# Tuning a nanobody against the copper chaperone PCu(A)C

The target is the copper chaperone PCu(A)C from Sulfuriflexus, possibly a single domain of it: MNRPFIFLALLANLLFSPLSRASELSIEDAWIREAPPVSKVQAAYMLIHNRSSDDIAITSASSPLFTRIEFHRTEMTNGLMRMLQEDTLTIPAKGEKHLQPDGTHMMLFNPQRPLKAGDKVPVTLRLGEHGNFAFEVTVKKAGDEAHHPHQHH

The starting binder is a 124-residue nanobody: QVQLQESGGGLVQAGGSLRLSCAASGRTFDIIVMGWFRQAPGKEREFVATVITFLGLTVYADFVKGRFTLSRDNAKNMVYLQMNSLKPEDTAVYYCGANLGGLRITDPRTFNYWGQGTQVTVSS

Modelled complex:
């Protein structure tokens, strides 16, 4: 007669299991800009959505195809452009963060092999104590992106 | 070392178009910024348009006002400047420049390599 305690504890754990913040992120329009085969760095762009009621902090990113991934922000001051590394990327509660060339972007260092348009790259985001979020990013040529406002040549 | 070679300058009537080309050779993986500057007689060399190569981020001087478009051919290490709606005040020698790591991407004083220049003359 000493097992009802275990049954109740299992139900309580199911009811109070921490919600994974990773399930509240989604990635839209993710791509890596193709670079010449000998390049040491590439950039990635995407739209990151946070459906949760809490800010989500991305503390790092990784891929087996690169030695390092960093977040950078482009800043304009009096007509001069600067690039600043960001240690943490915060996605606001119920909000989004657009990674793009003239703002925040993902920098991928030292590709393990040359990457061409059409190649698929696994990326993992670390959310601190909230776990990991993994997704796939396609390499694209700069002139092929649909969100380009003007297609002048 | 990096070598830069411009081409595509010439004489054009106001309202016309020209396309400038810049070919980079040598140690081209070291190039962080490439782009175009111009110099009219008696004036300082001034920023026109530059690109941060690995980002594809293009920055234009205010006077461009959408008339010029900078593009890049990654496979050939080429940078182009499509110049439309040309005005007499666009008359200058246009230089291709390369920057190997400076953070001031529109300041000609931070550029390490230059081409010989190509003359653009816009008649009224």
């Amino acid at each position: 007669m000493n097992r009802p305690f275990i049954f109740l504890a299992l139900l309580a754990n199911l009811l109070f299991s921490p919600l994974s913040r990773a399930s509240e992120l989604s990635i839209e329009d993710a791509w890596i800009r193709e670079a010449p085969p000998v390049s040491k760095v590439q950039a990635a762009y995407m739209l990151i959505h946070n459906r949760s009621s809490d800010d989500i902090a991305i503390t790092s990113a990784s891929s087996p195809l690169f030695t390092r991934i960093e977040f950078h922000r482009t800043e304009m001051t009096n007509g001069l452009m600067r690039m600043l590394q960001e240690d943490t990327l915060t996605i606001p509660a119920k909000g989004e963060k657009h990674l793009q060339p003239d703002g925040t972007h993902m920098m991928l260092f030292n590709p393990q092999r040359p990457l061409k348009a059409g190649d698929k790259v696994p990326v993992t985001l670390r959310l601190g104590e909230h776990g990991n979020f993994a997704f796939e990013v396609t390499v694209k040529k700069a002139g092929d992106e649909a969100h380009h406002p003007h297609q002048h040549h | 070392q990096v070598q830069l070679q411009e081409s595509g300058g010439g004489l054009v009537q106001a309202g016309g178009s020209l396309r400038l080309s810049c070919a980079a050779s040598g140690r081209t993986f070291d190039i962080i910024v490439m782009g175009w500057f111009r110099q009219a007689p008696g004036k300082e060399r001034e920023f026109v348009a530059t690109v941060i190569t690995f980002l594809g981020l293009t920055v234009y001087a205010d006077f461009v006002k959408g008339r010029f478009t900078l593009s890049r051919d990654n496979a050939k290490n080429m940078v182009y400047l499509q110049m439309n709606s040309l005005k007499p005040e666009d008359t200058a020698v246009y230089y291709c420049g390369a920057n190997l790591g400076g953070l001031r991407i529109t300041d000609p004083r931070t550029f390490n390599y230059w081409g010989q220049g190509t003359q653009v003359t816009v008649s009224s």

Residues are numbered sequentially along each chain, without an antibody numbering scheme. The site centers on target strands bearing Met81, Met83 and Met107, with neighboring loops contributing Gly79, Pro101 and Asp102. The nanobody lays its hydrophobic CDR2 across this surface, while CDR3 reaches target Gly79 and Met81.

Every structure and outcome here is computed, and none rests on a binding measurement. Each mutant is compared with the parent sequence, meaning the best design so far. Mutations are always in the binder.

## 1. One mutation in CDR3

Thr106, which hydrogen-bonds to the backbone of target Gly79, changes to Asn. Predicted binding is improved, and this mutant becomes the parent sequence.

Asn106 bonds to the backbone of both target Gly79 and Met81. The pose shifts, so that binder Leu103 pairs its backbone with target Met83 and binder Leu55 meets target Tyr45. The longer amide side chain probably helps anchor CDR3 along the target strand, although binder Arg104 now lies near the like-charged target Arg82.

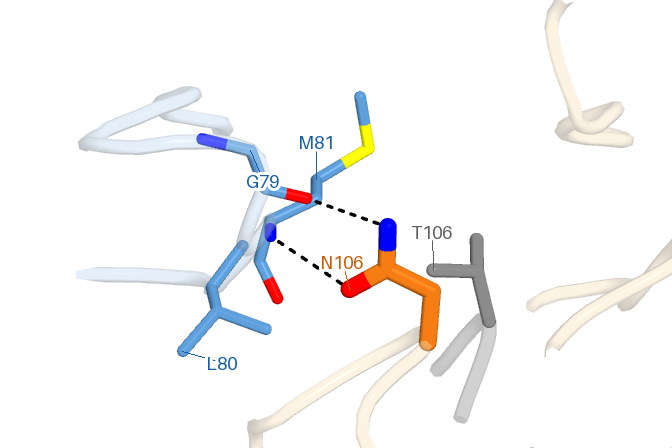
Thr106 to Asn beside target Gly79, Leu80 and Met81, with the old side chain gray, the new one orange and target residues blue. In every panel, a dashed line is a polar contact in that particular model; the text follows the consensus of the predictions, so the two can differ.

## 2. Four mutations in CDR1 and CDR2

The mutations are Phe29 to Trp, Ile52 to Val, Leu57 to Pro and Thr58 to Arg. In the parent sequence, Phe29 touches target Val38, Ile52 touches Met83, Leu57 rests on Pro101 and Asp102, and Thr58 has no consistent partner.

Predicted binding is greatly reduced. No reliable complex emerges, so there are no new contacts to examine. Proline may distort CDR2, but any of the four could be responsible.

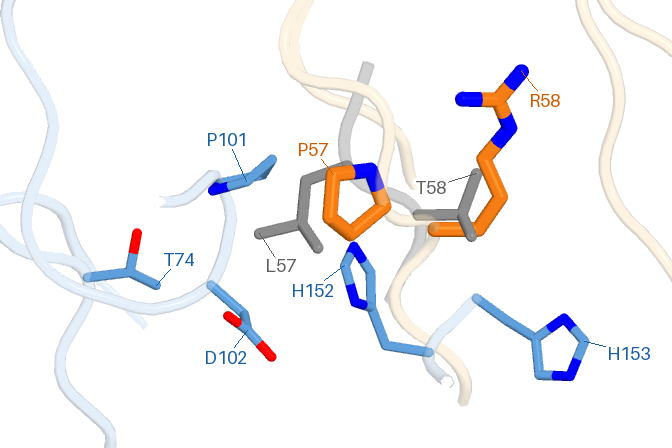
Leu57 to Pro and Thr58 to Arg, overlaid on the parent's pose, with target Thr74, Pro101 and Asp102.

## 3. Four mutations in CDR2 and CDR3

Leu57, lying against target Pro101 and Asp102, changes to Tyr. It is joined by Leu103 to Trp, Ile105 to Asn and Asn106 to Phe, at positions that hydrogen-bond to the target backbone at Gly79, Met81 and Met83.

Predicted binding is essentially unchanged, and the parent sequence stays. In a shifted pose, Tyr57 adds target Met81, Trp103 covers His72, Met83, Met107 and Phe109, and Phe106 takes over the backbone pairing with Met81. Asn105 only grazes the surface. The added aromatic packing may offset the lost bonds to target Gly79 and Met83.

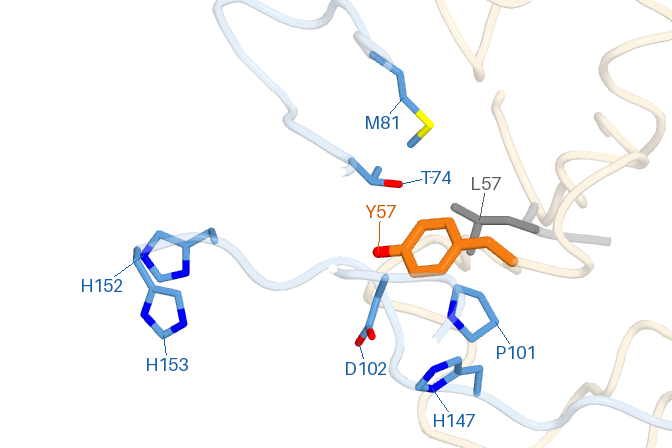
Leu57 to Tyr among target Thr74, Met81, Pro101 and Asp102.

## 4. One mutation in CDR2

Gly56, in only faint contact with target Arg33, changes to Asp. The mutant shows weaker predicted binding and is set aside.

Asp56 does lie against target Arg33 and form a salt bridge, so the contacts do not explain the loss. Burying a carboxylate or giving up glycine's flexibility may cost more than the bridge returns in this sequence.

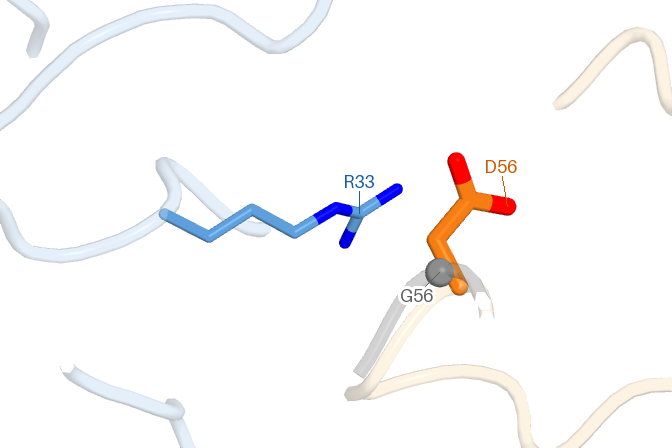
Gly56 to Asp beside target Arg33.

## 5. One mutation in CDR2

Val59, which leans on target Met81, changes to Asp. Predicted binding is reduced, so the parent sequence is retained.

Asp59 contacts target Met76 instead, and the pose moves. CDR2 finds additional packing, but binder Leu55 leaves target Tyr45 and binder Leu103 loses its backbone bond to target Met83. The rearrangement may matter as much as the new charge.

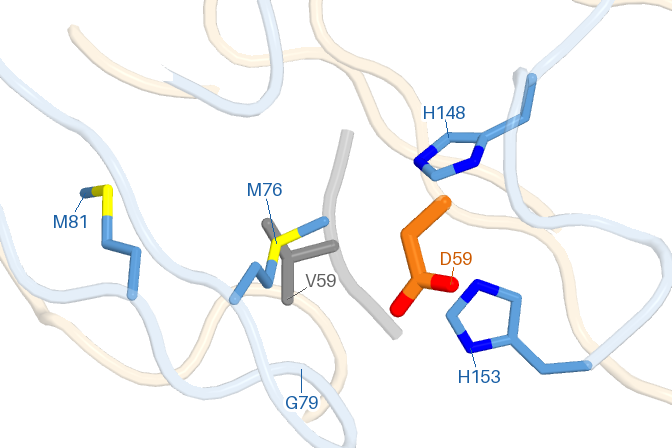
Val59 to Asp near target Met76, Gly79 and Met81.

## 6. Three mutations in CDR2 and CDR3

Gly56 to Asp and Val59 to Asp, next to target Arg33 and Met81 respectively, are combined with Leu103 to Glu. Leu103 rests on target Met83 and pairs with its backbone. Predicted binding is weaker than that of the parent sequence, which stays.

Asp56 forms a salt bridge to target Arg33, and Asp59 remains on Met81. Glu103 keeps the backbone pairing, bridges to target Arg82 and touches Leu84. Meanwhile, binder Leu55 loses its backbone hydrogen bond to target Tyr45, and binder Leu57 leaves Pro101. Salt bridges evidently do not guarantee a predicted gain.

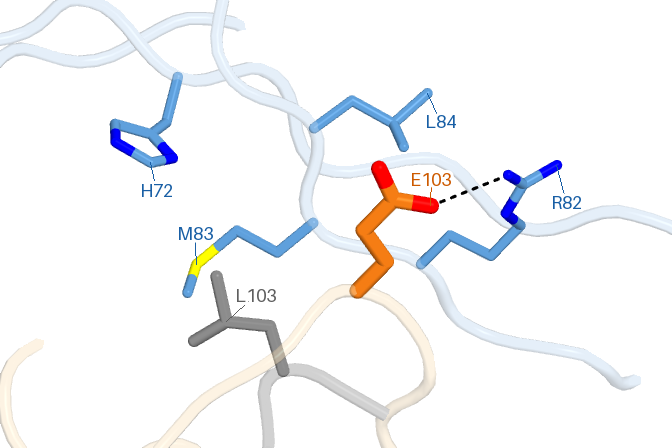
Leu103 to Glu with target His72, Arg82, Met83 and Leu84.

## 7. Four mutations in CDR2 and CDR3

This mutant carries Thr53 to Glu, Gly56 to Asp, Leu57 to Pro and Arg109 to Leu. Thr53 hydrogen-bonds through its backbone to target Arg33, which Gly56 brushes. Leu57 lies on target Pro101 and Asp102, and Arg109 skims Leu80.

Predicted binding is far weaker, and the binder cannot be placed with confidence. Pro57 is shared with mutant 2, which makes it a suspect, though it is never tested alone.

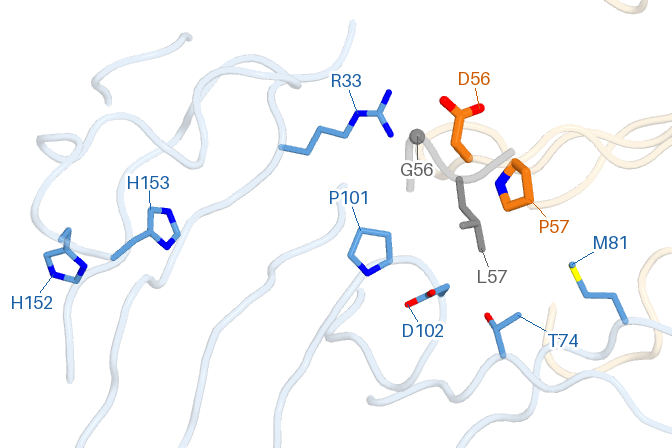
Leu57 to Pro and Gly56 to Asp with target Arg33, Pro101 and Asp102.

## 8. Three mutations across the CDRs

The mutations are Phe29 to Val, Leu55 to Phe and Asn106 to Arg. Phe29 touches target Val38, Leu55 sits against Tyr45 and His105, and Asn106 bonds to Gly79 and Met81.

Predicted binding is sharply reduced, again without a dependable pose. Each loop has a contact residue altered, so the damage cannot be traced to one mutation.

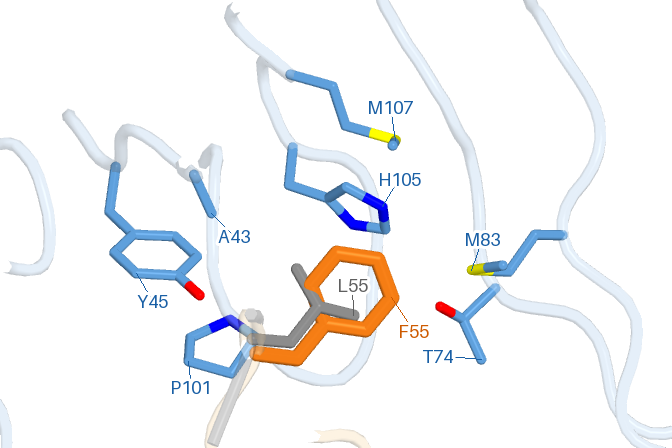
Leu55 to Phe among target Tyr45, Pro101, His105 and Met107.

## 9. One mutation in CDR2

Leu55 changes to Ser. The leucine lies against target Tyr45 and His105, and its backbone hydrogen-bonds to Tyr45. The result is much weaker predicted binding, with no trustworthy model of the complex.

Here the mutation is isolated. Serine could in principle keep the backbone bond, so the likely loss is leucine's hydrophobic bulk against the two rings. Mutant 8 gives no sign that a larger aromatic residue can substitute.

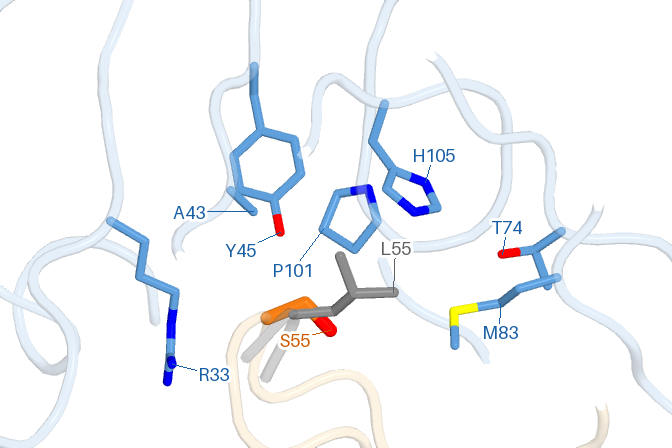
Leu55 to Ser near target Tyr45, Pro101 and His105.

## 10. Three mutations in CDR2 and CDR3

Phe54 to Val, Arg104 to Thr and Ile105 to Val are made together. Phe54 covers target Val41, Met83 and Met107, Arg104 presses against the positive Arg82, and Ile105 packs and pairs with Met81. Predicted binding is stronger, and all three enter the parent sequence.

Val54 fits against target Val41, Gln42 and Met107, with a backbone bond to Arg33. Thr104 meets target Leu80, and Val105 keeps its pairing while also reaching Met83. Binder Thr58 and Val59 pick up His148 in the target's tail, though binder Leu55 loses its packing on Tyr45. Relief of the arginine repulsion is a plausible contributor, but it is not isolated.

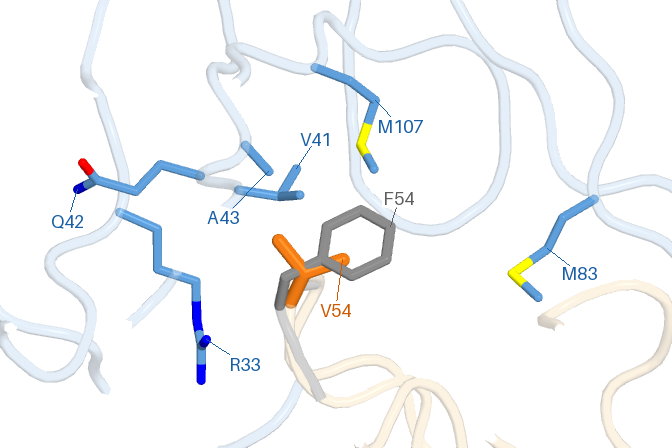
Phe54 to Val with target Arg33, Val41, Gln42, Met83 and Met107.

## 11. Four mutations across the CDRs

The mutations are Ile32 to Gln, Gly56 to Asp, Leu103 to Glu and Asp107 to Ile. Ile32 touches target Met83, Gly56 pairs with the backbone of Ala146, Leu103 lightly contacts Met81 through Met83, and Asp107 rests on Leu80. Predicted binding is improved, giving a new parent sequence.

Asp56 and Glu103 form salt bridges with target Arg33 and Arg82, and Glu103 restores the backbone pairing with Met83. Gln32 and Ile107 make little contact, and binder residues 53 to 55 lose their backbone bonds to the target. Both acids appeared in mutant 6, so their value probably depends on the surrounding sequence, which now has Val54 and lacks Arg104.

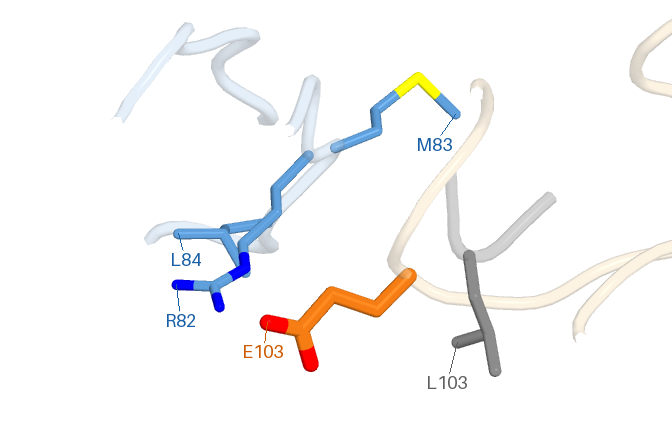
Leu103 to Glu beside target Arg82, Met83 and Leu84.

## 12. Three mutations across the CDRs

Val59, still on target Met81, changes to Asp, together with Val33 to Ala and Asn112 to Asp at positions with no lasting target contact. Stronger predicted binding makes this mutant the parent sequence.

Asp59 touches both target Met76 and Met81. Binder Ile52 and Leu57 also reach Met81, and binder Leu55 gains Pro101. CDR2 seems to settle more closely, perhaps helped indirectly by the smaller Ala33. Given mutant 5, Asp59 cannot simply take the credit.

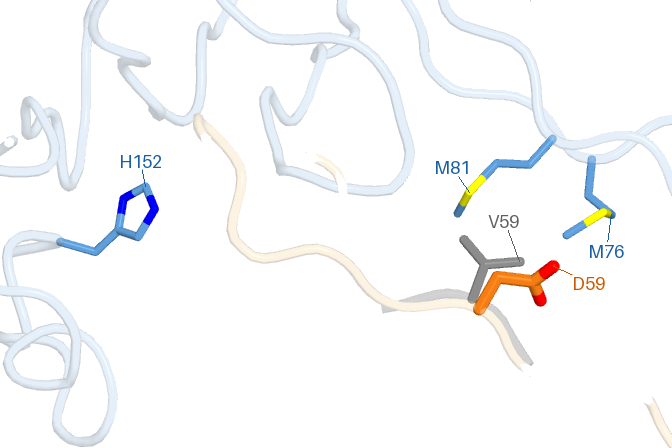
Val59 to Asp near target Met76 and Met81.

## 13. Three mutations in CDR2

This mutant combines Ile52 to Thr, Leu57 to Phe and Asp59 to Ser. All three original residues touch target Met81. Ile52 also meets Met83, Leu57 meets Thr74, Pro101 and Asp102, and Asp59 meets Met76.

Predicted binding is greatly reduced, and the mutations are dropped. Thr52 loses target Met81, Ser59 loses Met76, and both Phe57 and binder Leu55 lose Pro101. Poorer packing across CDR2 is the likely cause, with no single mutation identifiable.

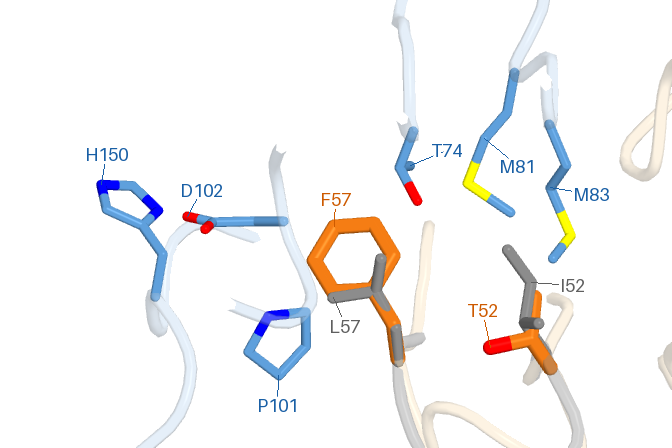
Leu57 to Phe and Ile52 to Thr with target Thr74, Met81, Met83, Pro101 and Asp102.

## 14. Three mutations across the CDRs

The mutations are Phe29 to Tyr, Leu57 to Gly and Thr104 to Gly. Phe29 now lies on target Lys40, Leu57 spans Thr74, Met81, Pro101 and Asp102, and Thr104 touches Leu80.

Predicted binding is far weaker, and no convincing complex is found. The glycines remove packing and may loosen their loops, although Tyr29 cannot be cleared.

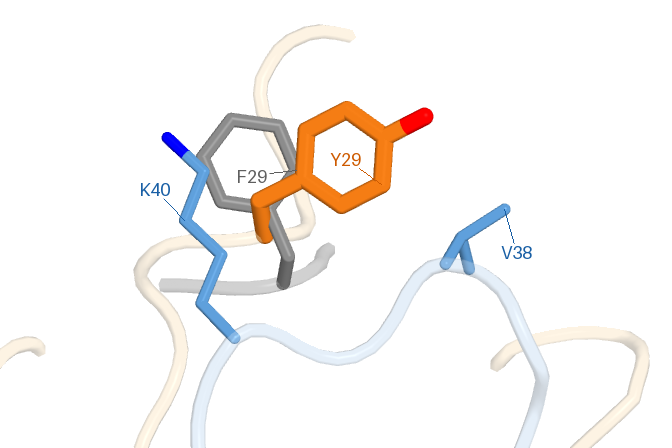
Phe29 to Tyr near target Val38 and Lys40.

## 15. One mutation in CDR3

Asn106 changes to Leu. The asparagine hydrogen-bonds to the backbone of target Gly79 and Met81 and lies against Leu80 and Met81. Predicted binding is markedly reduced, so the parent sequence stands.

Leu106 packs on target Met81 and pairs with its backbone, but its side chain cannot hydrogen-bond. Binder Thr104 takes over the pairing with target Met83, and binder Glu103 loses its salt bridge to Arg82. The amide probably holds CDR3 in register. Phe106 is tolerated in mutant 3, but there other mutations may compensate.

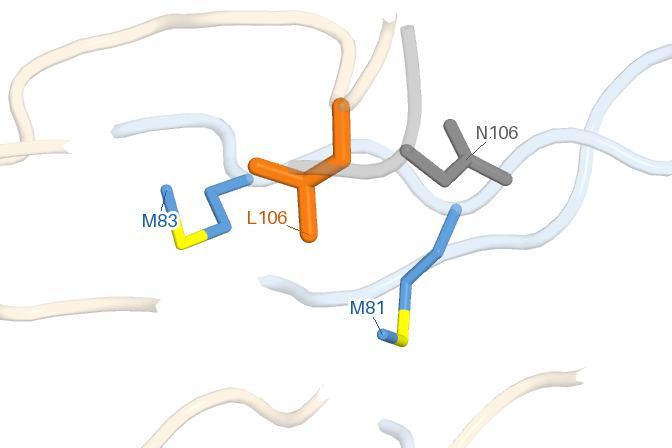
Asn106 to Leu near target Met81 and Met83, with the parent binder overlaid on the mutant's pose.

## The resulting design

The best design is mutant 12, which accumulates the mutations of mutants 1, 10, 11 and 12: QVQLQESGGGLVQAGGSLRLSCAASGRTFDIQAMGWFRQAPGKEREFVATVITVLDLTDYADFVKGRFTLSRDNAKNMVYLQMNSLKPEDTAVYYCGANLGGETVNIPRTFDYWGQGTQVTVSS

Its predicted binding is much stronger than that of the starting nanobody, and its interface is modelled with confidence.

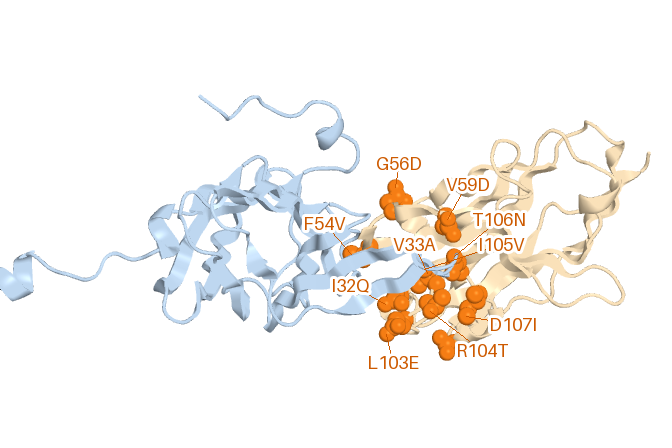
The final complex, with the target pale blue, the binder pale orange and side chains that differ from the start shown as orange spheres.

## What this target wants from a binder

The predictions favor aliphatic side chains in CDR2: Ile52 on target Met81 and Met83, Val54 against Val41 and Met107, Leu55 against Tyr45, Pro101 and His105, and Leu57 between Thr74, Met81 and Pro101. In CDR3 they favor backbone pairing of binder residues 103 and 105 with target Met83 and Met81, secured by the amide of Asn106. These preferences are clearest for Leu55 and Asn106, which are tested singly.

Acids facing the target's arginines, Asp56 for Arg33 and Glu103 for Arg82, are favored only in a suitable background, with neutral Thr104 replacing arginine. Asp59 is likewise context-dependent.

The predictions argue against serine at binder position 55 and leucine at 106. On the less direct evidence of combined mutations, they also disfavor proline or glycine at 57, replacement of Phe29, and small polar residues that thin the packing over the target's methionines.